# Mutating a minibinder against region 4 of Sigma-70

The target is region 4 of Sigma-70 from Branchiibius hedensis.

Target sequence: MVAAVSTYTAMVTRDGSLWFVDIPEVGIATQVRTLRDVDAMTTEAIALTLDVPPDTVTVHVLIDPGDSVRRHLQAAEQSRKESAEANARAASEVRAAARELAASGATLRDIGRVLNVSHQRAQQLVKG

Starting binder sequence: MDEEFLLKYPRKFFFPSASPEEDVERFVRRNSKMFEKVLKESGMSEEEGKKLLLEAIKEMYAQ

Computed backbone of the complex, before any changes:
Amino acid sequence: MVAAVSTYTAMVTRDGSLWFVDIPEVGIATQVRTLRDVDAMTTEAIALTLDVPPDTVTVHVLIDPGDSVRRHLQAAEQSRKESAEANARAASEVRAAARELAASGATLRDIGRVLNVSHQRAQQLVKG
Amino acid sequence: MDEEFLLKYPRKFFFPSASPEEDVERFVRRNSKMFEKVLKESGMSEEEGKKLLLEAIKEMYAQ
Repeated sequence: MVAAVSTYTAMVTRDGSLWFVDIPEVGIATQVRTLRDVDAMTTEAIALTLDVPPDTVTVHVLIDPGDSVRRHLQAAEQSRKESAEANARAASEVRAAARELAASGATLRDIGRVLNVSHQRAQQLVKG
Repeated sequence: MDEEFLLKYPRKFFFPSASPEEDVERFVRRNSKMFEKVLKESGMSEEEGKKLLLEAIKEMYAQ
């Protein structure tokens, strides 16, 4: 027998040395000392408030670390994106160099030596 | 939900952090929909509900 399951959203923010847990769909709030406790604490609070078995409650936890922390994470993501774009540009230029040498008649061995890559890699760069 | 719920819930799910009086206001602000529902279902006034919360929270400080 499958019990009916309801899903609630818990919004978690930093509150001094604790995590504040808001559950607006039920109209209650709780707190936890560490995030590992959030699922159990939230489930128990909802189950008690609604007078339902805990196994009928599912919680979707959303953690908001605050604007300052979020800005750092966003900056890190942007830096990773810029690094990937720079790497893609470098790869494109290396491929262009390999193809220019091949068009002038250079052997794959000579292309590999110029680009400091294996013969097999030089072939991949030229063929595409 | 009744008077006993207002004594039971904070004991399990609320962490006192200031003074009992300030914590009552914080609790009500954070749990306003539940608090209003308890008052409606129990027939208590807001003042009566806050008095019960104060009692429960004061006990938490005594421990």

All structures and binding effects described here come from computer prediction, not from experiments.

1. What does S17→E do in a binder loop? Predicted affinity falls sharply. The serine has no lasting contact with the target, and the mutant cannot be placed reliably, so the contacts offer no explanation. The starting design remains the parent.

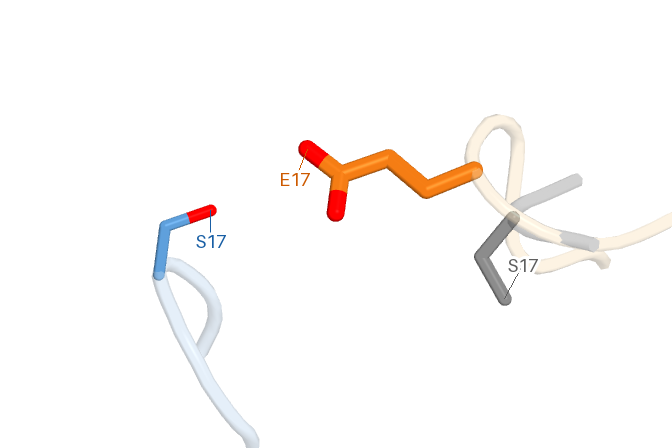
Binder S17→E overlaid on the parent's pose near target S17, with the old side chain gray, the new one orange and the target blue. Only one of the repeated predictions is pictured each time, with dashes for its possible hydrogen bonds; the text goes by what most predictions agree on, which may be fewer bonds.

2. How does F13→E fare in the binder's first helix? The mutant is a far poorer predicted binder, with an uncertain pose. The parent's ring rests against target M41, E44, A45 and L48, while its backbone hydrogen-bonds to target T30. A negative charge probably suits neither this largely nonpolar patch nor the acidic E44.

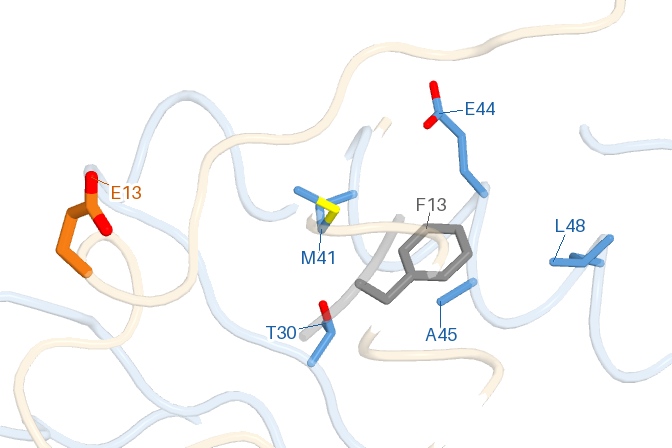
Binder F13→E overlaid on the parent's pose, with target T30, M41, E44, A45 and L48.

3. What about F5→Y, earlier in that helix? Predicted affinity is lower. Tyrosine keeps the contacts with target L48 and T49 and adds a hydrogen bond to T49. However, binder N31 loses touch with target I28, and binder M34 loses its backbone hydrogen bond to target G27. Those losses may outweigh the new bond.

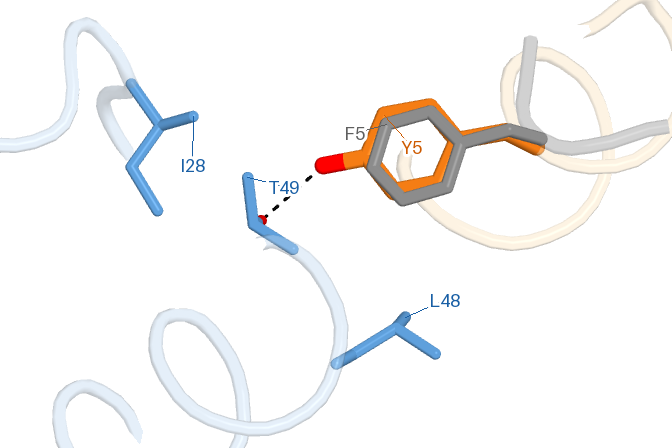
Binder F5→Y with target I28, L48 and T49.

4. What happens with F15→I, in the loop after the first helix? Predicted affinity rises, and this mutant becomes the parent. Both residues touch target L18, Q31 and R33 and form a backbone hydrogen bond to Q31. The compact, branched side chain may fit more comfortably, though the shared contacts do not explain the gain.

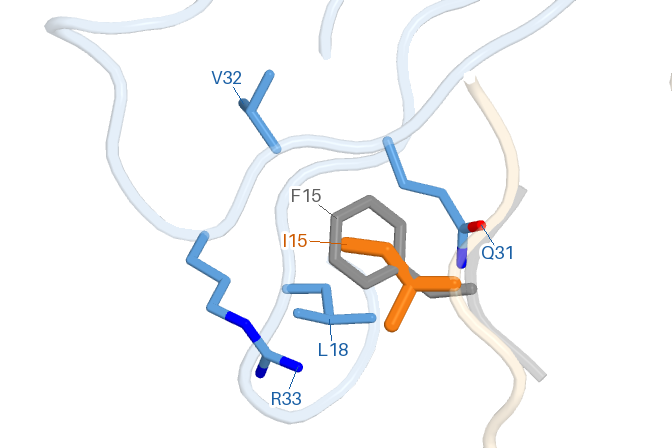
Binder F15→I with target L18, Q31, V32 and R33.

5. How does the binder respond to F5→L? Predicted affinity is about the same, so F5 stays. Leucine still meets target L48 and T49, although binder N31 no longer nestles against target A29. This spot seems to accept a nonpolar side chain with or without a ring.

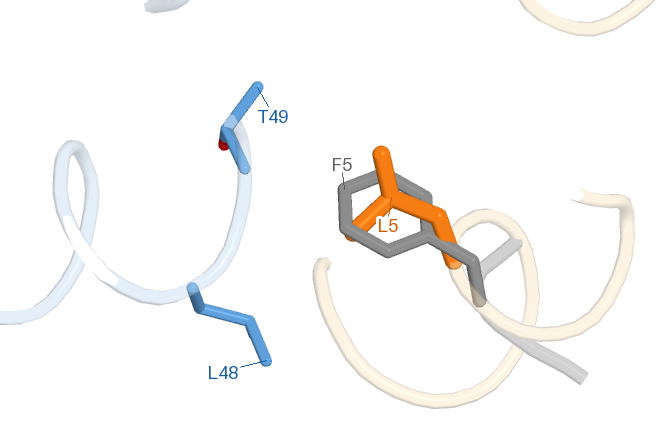
Binder F5→L with target L48 and T49.

6. What does S17→E do now that the binder carries I15? The predicted effect is neutral, and the parent is unchanged. Where serine had no regular partner, glutamate touches target L18 and hydrogen-bonds to target Q31, but also approaches the negatively charged target D15. Attraction and repulsion may cancel. The contrast with the first mutant suggests that a mutation's effect can depend on its neighbors.

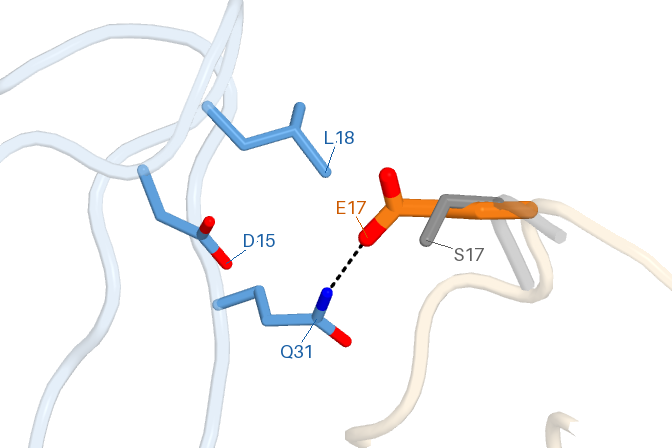
Binder S17→E with target D15, L18 and Q31.

7. What follows from Y9→F in the binder's first helix? It is predicted to destabilize the complex greatly, leaving no dependable pose. Tyrosine lies against target I28 and A45 and hydrogen-bonds to the backbone of target A29. Phenylalanine lacks only the hydroxyl, so that bond is probably an important anchor.

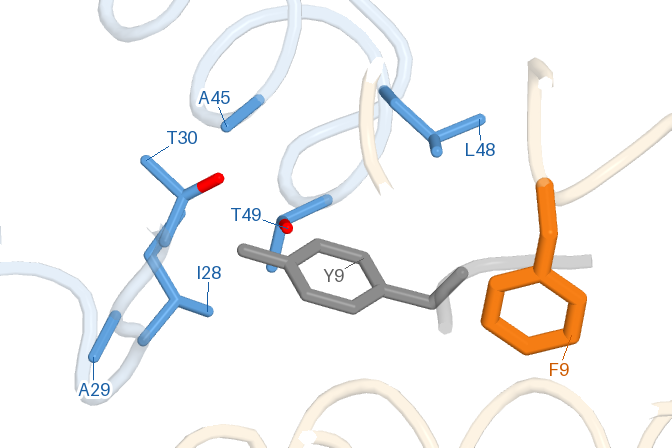
Binder Y9→F with target I28, A29, T30, A45, L48 and T49.

8. Does A18→Y, in the binder loop, change anything? Predicted affinity holds level, and A18 stays. Neither residue engages the target consistently. A salt bridge appears between binder R26 and target D15, with no evident benefit.

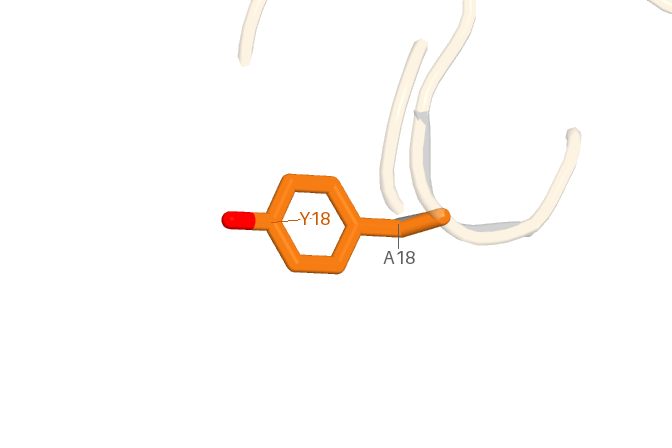
Binder A18→Y, with no target residue close enough to draw.

9. How does F13→M compare with the parent? The predicted effect is negative. Methionine keeps the backbone bond to target T30 and contacts with target M41, E44 and A45. It also leans on T30, and binder I15 picks up target V32, but position 13 no longer reaches target L48. A slim, flexible chain probably covers this patch less well than a ring.

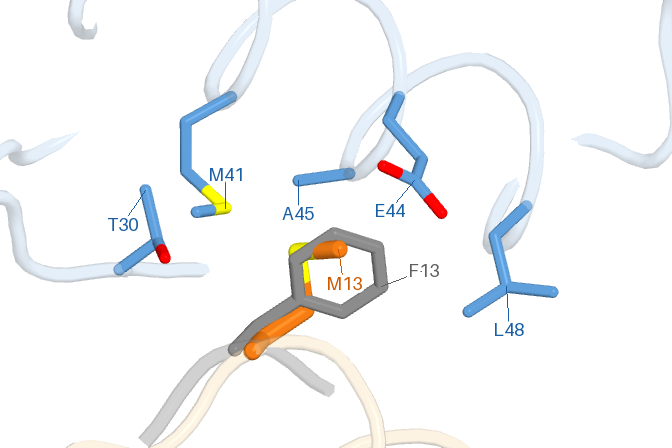
Binder F13→M with target T30, M41, E44, A45 and L48.

10. What comes of P10→A, within the binder's first helix? Predicted affinity is higher, making this the new parent. Neither residue has a persistent target contact, and binder M34 even loses its backbone bond to target G27. The benefit may be internal: alanine supplies the backbone NH that proline lacks, and could steady the helix carrying Y9 and F13.

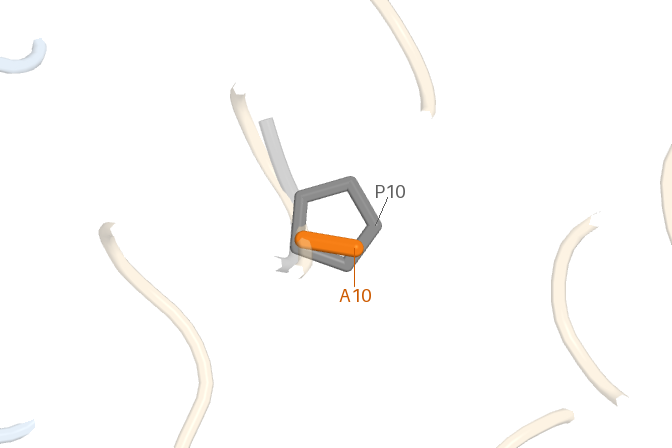
Binder P10→A, with no target residue within drawing range.

11. What is the effect of R30→N in the binder's second helix? Predicted affinity is much lower. Arginine touches target F20 and forms a salt bridge with target D15, while asparagine keeps only the F20 contact. The missing bridge alone need not explain the drop, and asparagine's weak preference for helices may contribute.

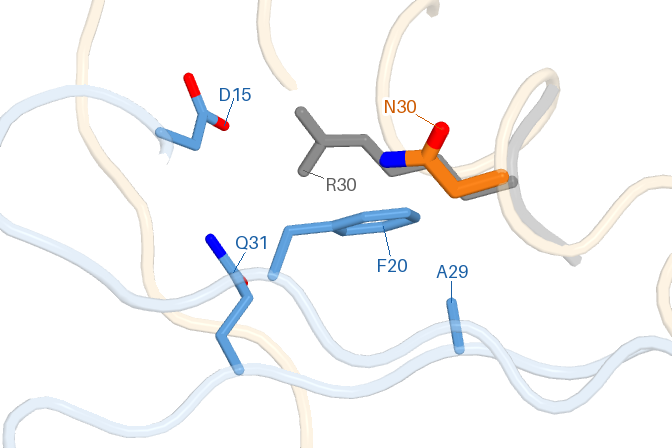
Binder R30→N with target D15, F20, A29 and Q31.

12. And F14→Y, just past the binder's first helix? The mutant is a comparable predicted binder, and F14 stays. Phenylalanine only grazes target Q31, whereas tyrosine settles against it. The fuller contact apparently adds little.

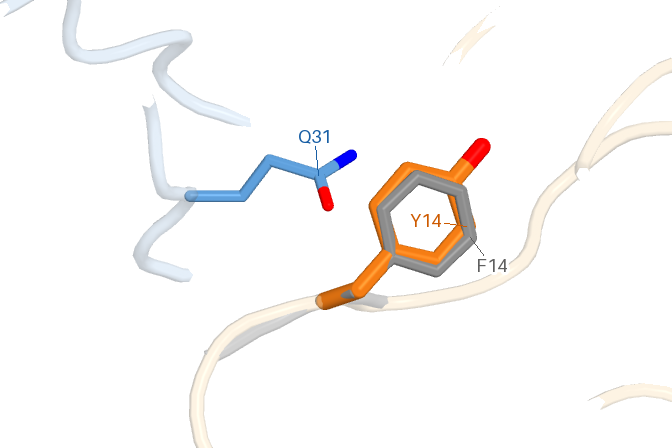
Binder F14→Y with target Q31.

13. How does R30→S play out? Predicted affinity hardly moves, and the parent keeps R30. Like asparagine, serine retains the contact with target F20 and loses the salt bridge to target D15. The bridge therefore looks dispensable, and the contacts do not reveal why these two replacements differ so much.

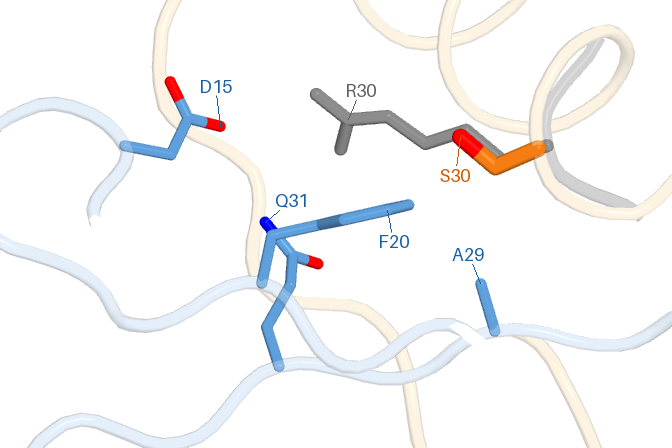
Binder R30→S with target D15, F20, A29 and Q31.

14. What does M1→L do at the binder's N-terminus? The predicted effect is negligible, so M1 stays. Both side chains merely brush target T49, which suggests that this position contributes little.

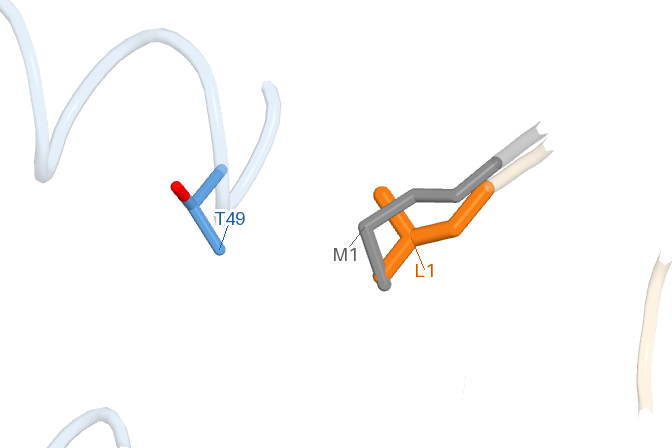
Binder M1→L with target T49.

15. Where does I15→R lead in the binder loop? Predicted affinity falls. Arginine keeps the backbone bond to target Q31 and the contacts with target L18 and Q31, but loses the parent's contacts with target V32 and R33. A long, positive side chain is probably ill suited to a partly nonpolar site beside another arginine.

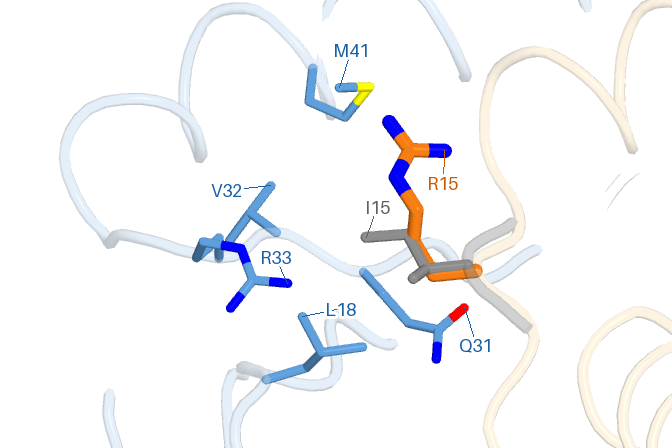
Binder I15→R with target L18, Q31, V32, R33 and M41.

16. What does F13→I do to the complex? It is predicted to destabilize it severely. Isoleucine touches only target T30 and M41, giving up E44, A45, L48 and the backbone bond to T30. Binder I15 also loses its bond to target Q31, and binder K33 leaves target G27. New contacts from binder Y9 to target L48 and binder R26 to target D15 do not compensate. The shorter, branched side chain probably cannot span the ring's site.

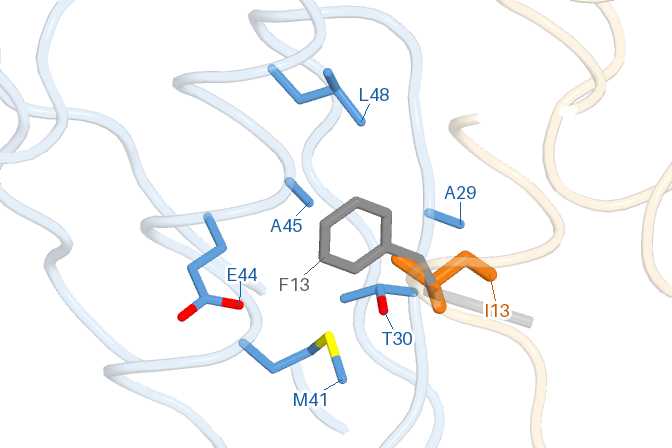
Binder F13→I with target A29, T30, M41, E44, A45 and L48.

The best design carries F15→I and P10→A, and is a far better predicted binder than the start, with a confidently modelled interface.

Final binder sequence: MDEEFLLKYARKFFIPSASPEEDVERFVRRNSKMFEKVLKESGMSEEEGKKLLLEAIKEMYAQ

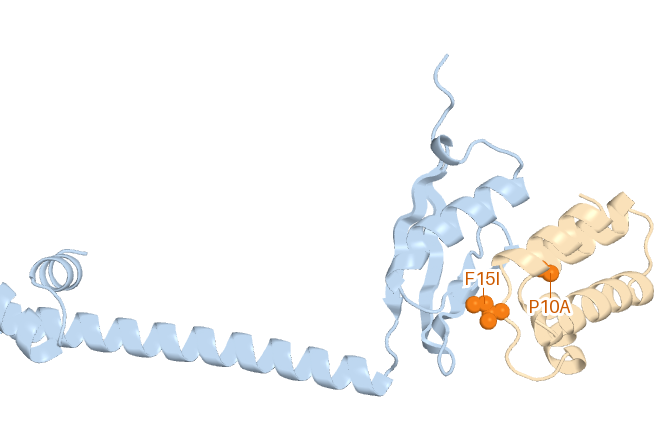
The final complex, with the target pale blue, the binder pale orange and the mutated side chains as orange spheres.

The predictions favor a binder that covers the target's helix with nonpolar side chains and hydrogen-bonds to the neighboring strand. Binder position 13 does best with phenylalanine, spanning target M41, E44, A45 and L48 and bonding through its backbone to T30. Binder position 9 calls for tyrosine, which bonds to the backbone of target A29. Isoleucine is preferred at binder position 15, against target L18 and Q31 through R33. Phenylalanine or leucine serves at binder position 5, beside target L48 and T49, and alanine is favored over proline at position 10.

Binder K8, N31, K33 and M34 add further contacts, and binder K12 forms a salt bridge with target E44, though none of these was mutated. Binder position 30, beside target F20, accepts arginine or serine.

In the binder, the predictions argue against glutamate, methionine or isoleucine at 13, phenylalanine at 9, arginine at 15, tyrosine at 5 and asparagine at 30. Glutamate at 17 is tolerated alongside I15 but not F15, and brings no predicted gain.